# Exploring an antibody interface with a DUF4180 protein

The target was a DUF4180 domain-containing protein from Aquimarina, possibly a single domain of it, and the binder was an antibody Fv.

Target sequence: MSEKFDKFYELEFYDTFVVVTVYKDVLLTLEKASKIREEIKLHFKSQDFLMITYRKFQHEVVKEVFQQGLPQNMKGLAIVSEEKTERDIALQQQKLFDKSFAFFSTLEEAKSWAEGYF

Starting design: VH: EVQLQQSGPELVKPGASVKMSCKASGYIFTDHDMHWVKQKPGQGLEWIGYISPNSGRTKYNEKFKGKATLTSDKSSSTAYMELSSLASEDSAVYYCARVGGSMAFAYWGQGTLVTVSA VL: NIMMTQSPSSLAVSAGEKVTMSCKSSQSLLGSGDYGQFFAWYQQKPGQSPKLLIYWASIRESGVPDRFTGSGSGTDFTLTISSVQAEDLAVYYCHQARGPPTFGGGTKLEIK

The two are predicted to dock like this:
């Protein structure tokens, strides 16, 4: 029986991508990531899309989130952070992820990349 | 282990068409785009385009629009490229390739040699 | 499209020597970051398919010897082989994926 969670994320949907913001001090487990992914799947259904994770707030992500339960039509992932430490973390997380992976210091750059991807 | 097995060499006359294949194994075929790259003898590499096997969506380098047609067959895990109106400048090795955990082509087929001769 | 210019087009060195080759992009590949995430190096030995050597400008692909070092950012990128071996005979290509993928013209490395 899965545990119910208070809302711990925000989504902003665009035509071919979604911006995900996870709240401060969240431990993003596979179960929590699955909850986010279910809402995203309802929106895009079978349409190919990119995910942009805007790391506005500090939080932790367990390794399994990058390797398991990924939607088939999620074609890539962008990490957005202005913080150097988040950049270094993203470099290590890239090694876990087997699809297109990008890193940007601004949300505008990530959106521009996502708009030109398909 | 990811493997991309391409069809054998083709010797064709000018004006004809050729269709080559790239059979994928070692991963879920519909989870990843399949890219195609041209290499003329003694020359560099040119990106042709990609197909998304899950949706059939394609993207082409402008130089190859009208020349190349990308298709795939989910049931056989095979991507195809057809080249039309062949001319001497189409003589090349054609590779299929897949992106890895970066945006670089981590996996390559062995290449299909196309020779266009009068 | 982003143009990739490699130099030199060819070079020949003795085994054990250090080799450096360069690649320049017509546009910055980093945007506001310092990482070379859109940049890669490939090795193509005679009669073989290209093989990914370096990704993110400086990260060696699995199984690539540590004598291969990628560096650079923005528009200027360098591949260095610290002590060339006979099996390094190949053409080396740079590649960008910020826009539609493009490749450099290649640097052919020969061993005297």
């Amino acid at each position: 029986m899965s545990e119910k969670f208070d809302k711990f994320y925000e989504l902003e949907f665009y035509d071919t991508f979604v911006v995900v913001t996870v709240y401060k001090d969240v431990l993003l487990t596979l179960e929590k990531a699955s909850k986010i992914r279910e809402e995203i799947k309802l929106h895009f259904k079978s349409q190919d899309f990119l995910m942009i994770t805007y790391r506005k707030f500090q939080h932790e992500v367990v390794k399994e989130v990058f390797q398991q339960g990924l939607p088939q039509n999620m074609k890539g992932l962008a990490i957005v952070s202005e913080e150097k430490t988040e950049r270094d973390i993203a470099l290590q997380q890239q090694k876990l992820f087997d699809k297109s992976f990008a890193f940007f210091s601004t949300l505008e750059e990530a959106k521009s990349w996502a708009e030109g991807y398909f | 282990e990811v493997q991309l097995q391409q069809s054998g060499p083709e010797l064709v006359k000018p004006g004809a068409s050729v269709k080559m294949s790239c059979k994928a194994s070692g991963y879920i075929f519909t989870d990843h785009d399949m890219h195609w790259v041209k290499q003329k003898p003694g020359q560099g590499l040119e990106w042709i385009g990609y197909i998304s096997p899950n949706s059939g969506r394609t993207k082409y380098n402008e130089k190859f629009k009208g020349k190349a047609t990308l298709t795939s067959d989910k049931s056989s895990s095979t991507a195809y490229m057809e080249l039309s109106s062949l001319a001497s400048e189409d003589s090349a090795v054609y590779y299929c390739a897949r992106v890895g955990g970066s945006m670089a082509f981590a996996y390559w087929g062995q290449g299909t040699l196309v020779t266009v001769s009068a | 499209n982003i143009m990739m210019t490699q130099s030199p087009s060819s070079l020949a060195v003795s085994a054990g020597e250090k080799v450096t080759m360069s690649c320049k992009s017509s546009q910055s590949l980093l945007g506001s970051g310092d990482y070379g995430q859109f940049f890669a190096w490939y090795q193509q030995k005679p009669g073989q398919s290209p093989k990914l050597l370096i990704y993110w400008a400086s990260i060696r692909e699995s199984g690539v010897p540590d004598r291969f070092t990628g560096s650079g950012s923005g528009t200027d990128f360098t591949l260095t082989i610290s002590s060339v071996q006979a099996e390094d005979l190949a053409v080396y290509y740079c590649h960008q994926a910020r826009g539609p993928p493009t490749f450099g013209g290649g640097t052919k490395l020969e061993i005297k």

Every structure and outcome here came from computer prediction, with nothing measured in an assay. Antibody residues carry the prefixes H: (heavy) and L: (light), numbered sequentially along each chain, and target residues have no prefix.

At the start, the heavy chain made polar contacts with Asp48, Gln72, Lys75 and Asp98 in the target's loops, and lay against Phe118. H:Met103 and L:Phe38 covered Trp113 and parts of the strand from Ser100 to Phe104. L:Tyr35 and L:Trp56 met the helix bearing Arg87, Leu91 and Gln94. The best design at any point is called the working design.

## Trial 1

H:Tyr50Asn replaced a CDR-H2 residue hydrogen-bonded to the Tyr117 backbone, and L:Asp34Pro a CDR-L1 residue that only grazed Arg87. With both, the complex was predicted to form more readily, and this became the working design.

H:Asn50 made no lasting contact, but L:Pro34 settled against Arg87 and Phe103. Its compact, nonpolar ring may have suited that surface, although neither replacement was tested alone.

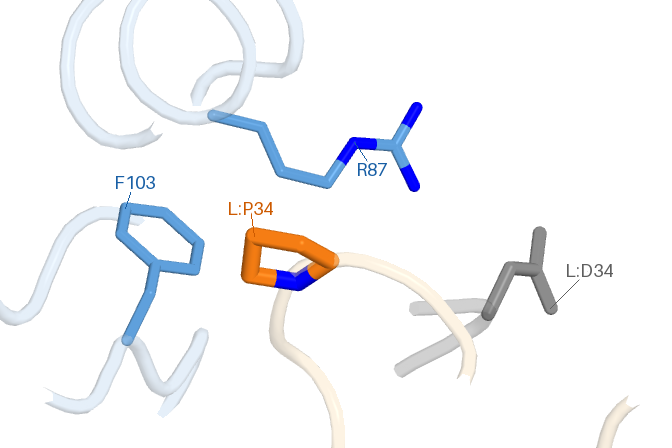
L:Asp34Pro beside Arg87 and Phe103, with the old side chain gray (overlaid on the new pose), the new one orange and target residues blue. Throughout, dashed lines are the polar contacts of just the one model drawn; some don't hold up in repeat predictions, and the text doesn't count them.

## Trial 2

H:Asp31Glu lengthened a CDR-H1 residue bonded to Gln72 and Lys99, while H:Ser52Ile removed a hydroxyl bonded to Asp48. With these in place, predicted binding fell sharply.

H:Glu31 merely rested against Gln72. H:Ile52 pressed against Asp48, Lys75 and Phe118, while H:Asp33 and H:Asn54 lost their bonds to Lys75. Nonpolar bulk probably disturbed this polar cluster.

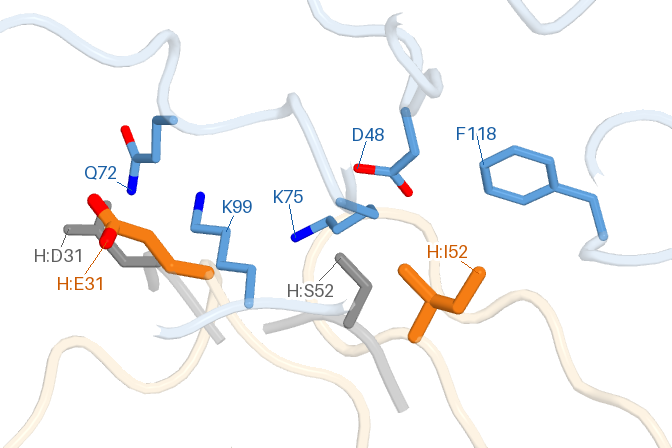
H:Asp31Glu and H:Ser52Ile with Asp48, Gln72, Lys75, Lys99 and Phe118.

## Trial 3

H:Asp31Glu returned, joined by H:Gly101Arg in CDR-H3, where the backbone bonded to Gln94, and L:Ser32Gly, which removed bonds to Ser105 and Glu109. The modelled grip tightened, and all three were carried forward.

H:Arg101 bonded to the backbones of Gln94, Phe97 and Phe101, and H:Glu31 contacted Lys75 and Lys99. L:Gly32 touched little, but neighboring L:Gly31 formed a backbone bond with Phe103. Glycine's flexibility may have let CDR-L1 approach the strand while arginine anchored CDR-H3.

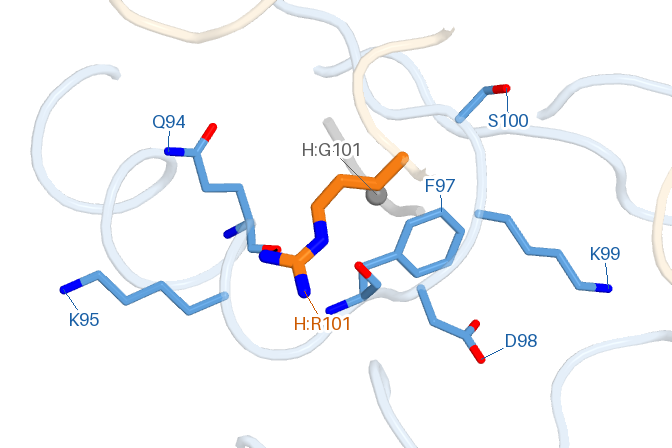
H:Gly101Arg with Gln94, Phe97 and neighboring target residues.

## Trial 4

L:Gly31Glu, L:Gly33Glu and L:Pro34Leu all altered CDR-L1. L:Gly31 had bonded to Phe103, L:Gly33 had made only light contact, and L:Pro34 had nestled between the Arg87 helix and the strand. The combination was computed to be strongly unfavorable for binding.

L:Glu33 gained a salt bridge with Arg87, but the Phe103 bond disappeared and L:Leu34 had no lasting contact. The loop's close fit probably mattered more than an added charge pair.

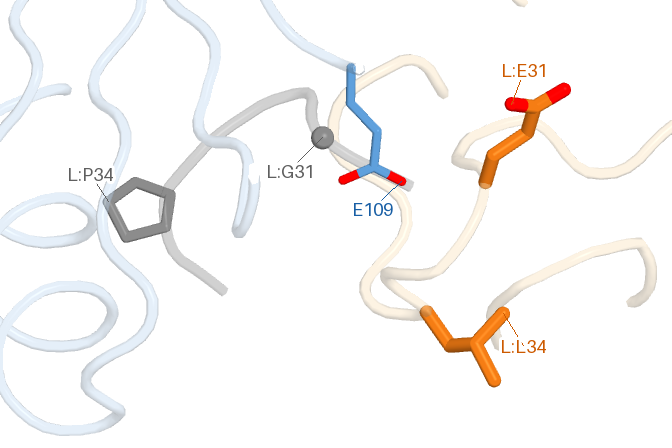
L:Pro34Leu and L:Gly31Glu with Glu109, the old binder overlaid on the new pose.

## Trial 5

H:Asp33Gly removed a side chain paired with Lys75 but close to the like-charged Asp48. H:Arg101Leu replaced the CDR-H3 anchor, and L:Arg98Val a CDR-L3 residue bonded to Ser112 and lying against Trp113. The predicted effect on binding was heavily unfavorable.

The variant could not be placed reliably on the target. Losing three polar side chains at once plausibly left too few anchors.

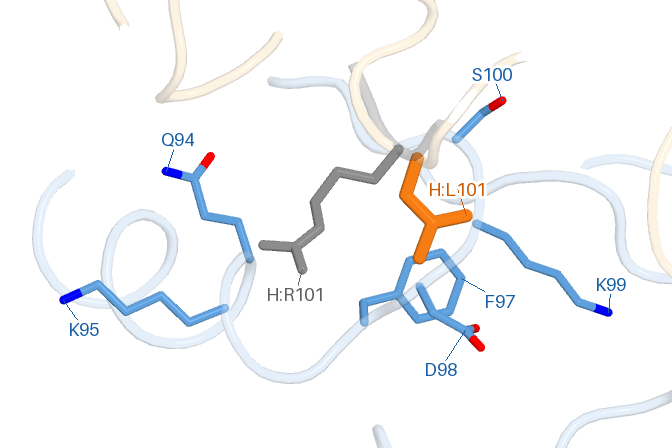
H:Arg101Leu overlaid on the earlier pose, near Gln94, Phe97 and Asp98.

## Trial 6

H:Arg57Ser shortened a side chain lying against Phe118, and L:Phe38Tyr added a hydroxyl to the ring touching Ala102, Phe104 and Trp113. The complex was expected to form far less readily.

No dependable arrangement emerged. Serine may have been too short to reach Phe118, or the hydroxyl may have been costly to bury in a nonpolar patch.

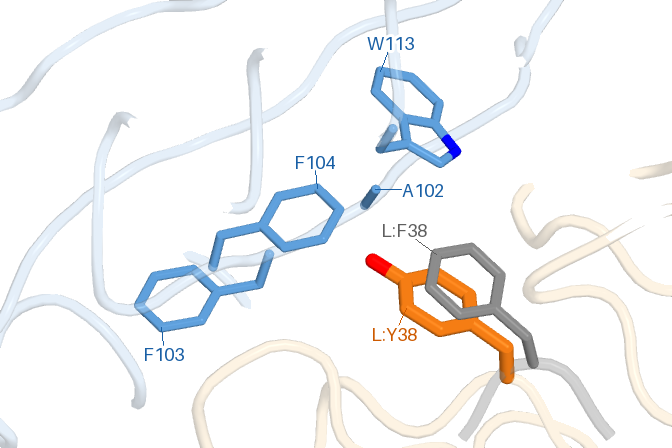
L:Phe38Tyr with Ala102, Phe103, Phe104 and Trp113.

## Trial 7

H:Asp33Val removed the salt bridge to Lys75, L:Pro34Ile replaced the ring between helix and strand, and L:Phe38Tyr again modified the Trp113 contact. With these in place, predicted binding dropped steeply.

The binder's position was again uncertain. Isoleucine kept proline's nonpolar character but not its backbone constraint, a possible cause, though either companion could also have been responsible.

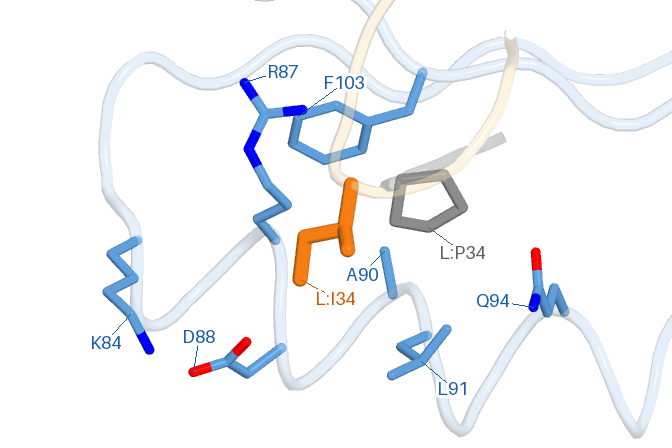
L:Pro34Ile overlaid on the earlier pose, near Arg87, Ala90, Leu91 and Phe103.

## Trial 8

L:Pro34Tyr enlarged the residue beside Phe103, L:Phe38Ile removed the ring against Trp113, and L:Trp56Thr shrank a CDR-L2 residue resting on Gln94. The modelled grip loosened greatly.

The binder shifted, and although L:Thr56 bonded to Gln94, L:Tyr34 found no stable contact and L:Ile38 only brushed Ala102 and Trp113. Shape seemed to matter here beyond hydrophobicity alone.

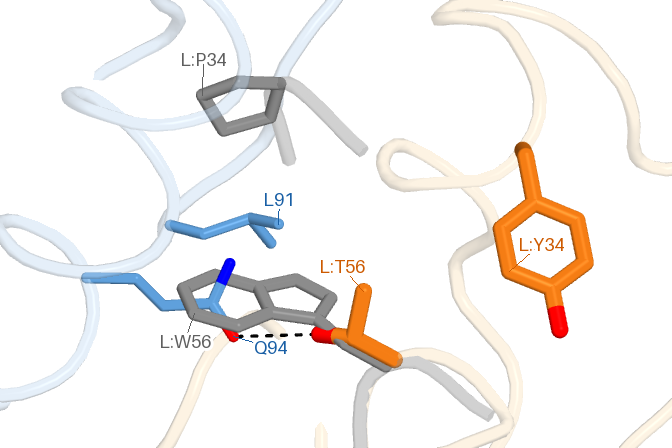
L:Pro34Tyr and L:Trp56Thr with Leu91 and Gln94, the old binder overlaid on the new pose.

## Trial 9

H:Glu31Gln neutralized a residue contacting Lys75 and Lys99, and H:Ser52Leu replaced the hydroxyl bonded to Asp48. The pair was predicted to be very unfavorable for binding.

No trustworthy placement was found. Like isoleucine, leucine may have crowded the polar cluster, and losing an acid near two lysines could have contributed.

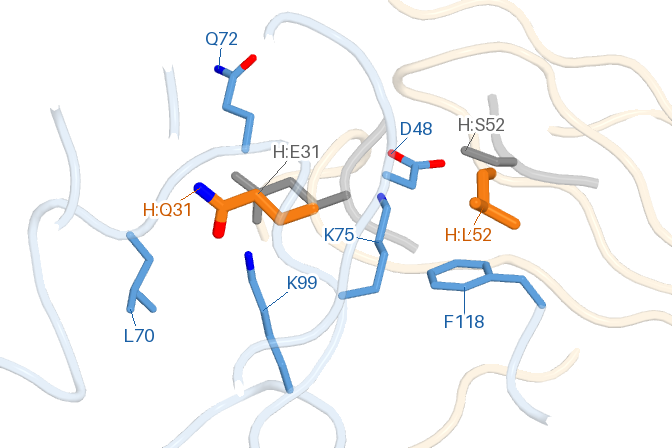
H:Glu31Gln and H:Ser52Leu with Asp48, Gln72, Lys75 and Lys99.

## Trial 10

H:Lys59Glu reversed the charge of a residue bonded to the backbones of Gly116 and Phe118. L:Arg98Ile replaced the partner of Ser112 and Trp113. The computed effect on binding was severely unfavorable.

The complex's geometry remained unresolved. Neither new side chain could donate hydrogen bonds, which probably weakened the hold on the target's C-terminal region.

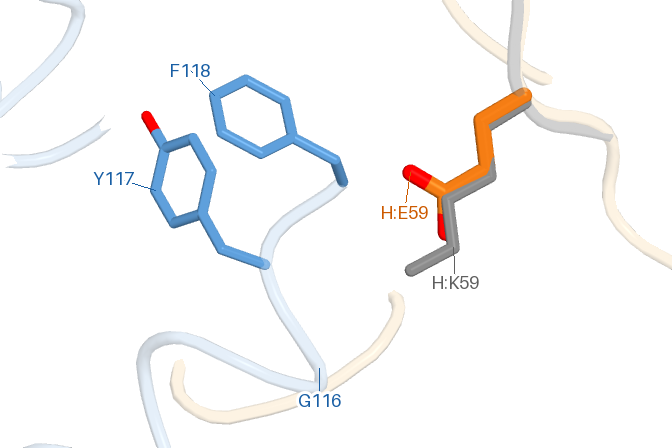
H:Lys59Glu overlaid on the earlier pose, beside Gly116, Tyr117 and Phe118.

## Trial 11

H:Arg57Asn shortened the residue against Phe118. L:Tyr35Ile replaced a ring touching Arg87 and Leu91 and bonded to Asp88, and L:Phe38Asp put an acid at the Trp113 contact. The complex was predicted to form much less readily.

The variant had no convincing placement. Removing two aromatic rings while bringing a charge to a nonpolar patch was a likely cause.

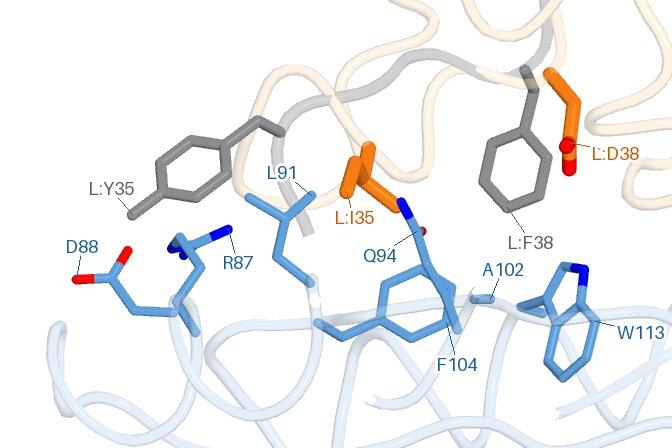
L:Tyr35Ile and L:Phe38Asp overlaid on the earlier pose, with Arg87, Asp88, Leu91, Phe104 and Trp113.

## Trial 12

H:Arg57Gly removed the side chain against Phe118, L:Leu30Pro changed a residue skimming Phe104, and L:Arg98Tyr replaced the partner of Ser112 and Trp113. With these in place, predicted binding fell, though less steeply than in the preceding trial.

H:Gly57 had no lasting contact and L:Pro30 only grazed Glu109. L:Tyr98 still lay against Trp113 but missed the Ser112 bond, suggesting that a ring could do only part of arginine's job.

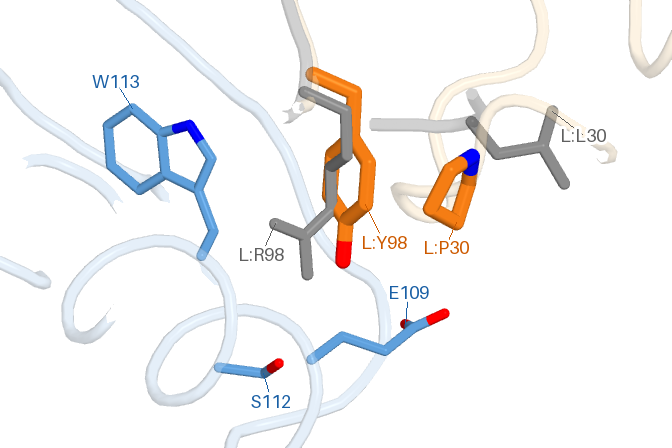
L:Arg98Tyr and L:Leu30Pro with Glu109, Ser112 and Trp113.

## Trial 13

H:Glu31Phe replaced the acid near Lys75 and Lys99, H:His32Tyr its loosely contacting neighbor, and L:Tyr35Pro the ring bonded to Asp88. The modelled grip loosened markedly.

Both new heavy-chain rings met Lys99, and H:Tyr32 bonded to the Asp98 backbone. However, L:Pro35 lost contact and L:Pro34 lost its bond to Arg87. The weaker hold on that helix may have outweighed the gains.

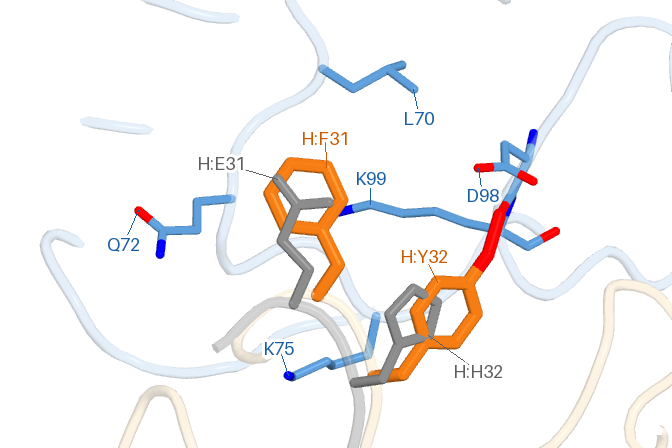
H:Glu31Phe and H:His32Tyr with Gln72, Lys75, Asp98 and Lys99.

## Trial 14

H:Ser52Tyr enlarged the partner of Asp48, L:Gly31Pro constrained the backbone bonded to Phe103, and L:Arg98Tyr again replaced the partner of Ser112. The set was computed to be highly unfavorable for binding.

H:Tyr52 bonded to the Gln72 backbone, but H:Thr30 and H:Glu31 lost their bonds to Lys75, again suggesting crowding. L:Pro31, which has no backbone NH, made no bond to Phe103, and L:Tyr98 kept only the Trp113 contact.

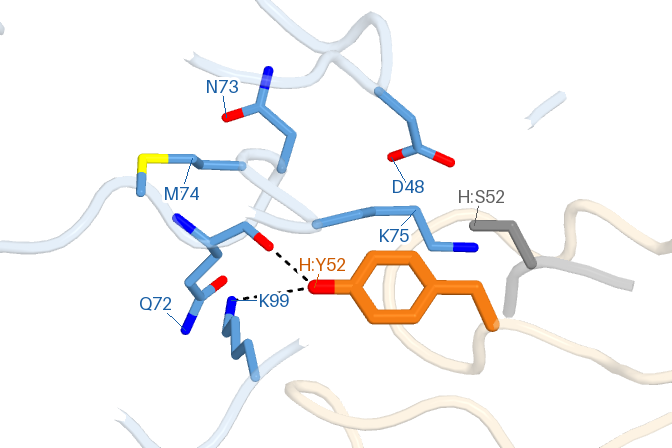
H:Ser52Tyr with Asp48, Gln72, Lys75 and neighboring target residues.

## Trial 15

H:Asn50Tyr restored the original residue, alongside H:Gly100Asn in CDR-H3 and L:Phe39Leu in CDR-L1. None of the outgoing residues had lasting target contact. The predicted effect on binding was favorable, and all three were kept.

H:Tyr50 regained its bond to the Tyr117 backbone. Elsewhere, H:Asn54 bonded to Lys75, L:Gly32 paired with the Phe103 backbone, and H:Asp33 no longer sat close to Asp48. H:Asn100 and L:Leu39 stayed out of steady contact, so any contribution was presumably indirect. Position 50 had changed both ways in improving trials, leaving its own effect uncertain.

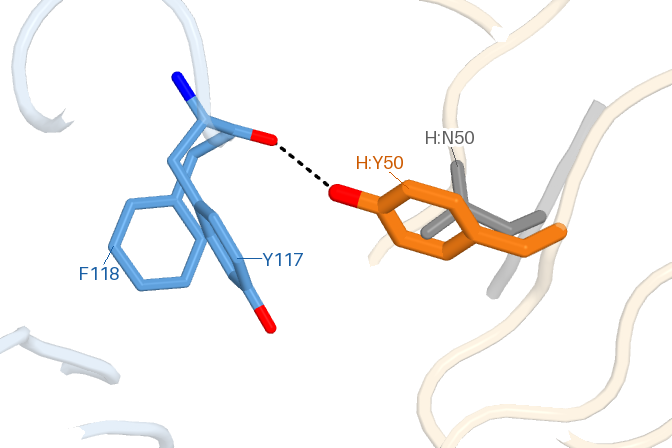
H:Asn50Tyr with Tyr117 and Phe118.

## The resulting design

The trial 15 variant was the best overall, with a confidently modelled interface and far better predicted binding than the start. It carried H:Asp31Glu, H:Gly100Asn, H:Gly101Arg, L:Ser32Gly, L:Asp34Pro and L:Phe39Leu.

Final design: VH: EVQLQQSGPELVKPGASVKMSCKASGYIFTEHDMHWVKQKPGQGLEWIGYISPNSGRTKYNEKFKGKATLTSDKSSSTAYMELSSLASEDSAVYYCARVNRSMAFAYWGQGTLVTVSA VL: NIMMTQSPSSLAVSAGEKVTMSCKSSQSLLGGGPYGQFLAWYQQKPGQSPKLLIYWASIRESGVPDRFTGSGSGTDFTLTISSVQAEDLAVYYCHQARGPPTFGGGTKLEIK

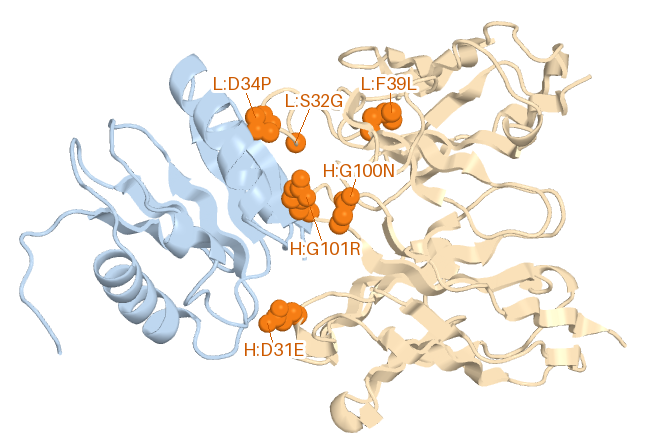
The whole final complex, with the target pale blue, the binder pale orange and side chains that differ from the start as orange spheres.

## What this target wants

Because replacements always came in groups, these preferences are inferences. In CDR-L1, the predictions favored glycines at L:31 and L:32 beside the Phe103 backbone, and proline at L:34 between helix and strand. They also favored the aromatic L:Tyr35 against Arg87, Asp88 and Leu91, and L:Phe38 against Phe104 and Trp113.

Long, basic side chains were favored at H:101 for the Gln94 region, at L:98 for Ser112 and Trp113, and at H:57 and H:59 near Phe118. Asp48 and Lys75 appeared to suit small polar partners such as H:Ser52 and H:Asn54.

The predictions argued against bulk at H:52, larger residues at L:34, polar or nonaromatic substitutes for L:Phe38, and giving up the basic anchors. They favored preserving the fit of the loops over adding an isolated salt bridge or hydrogen bond.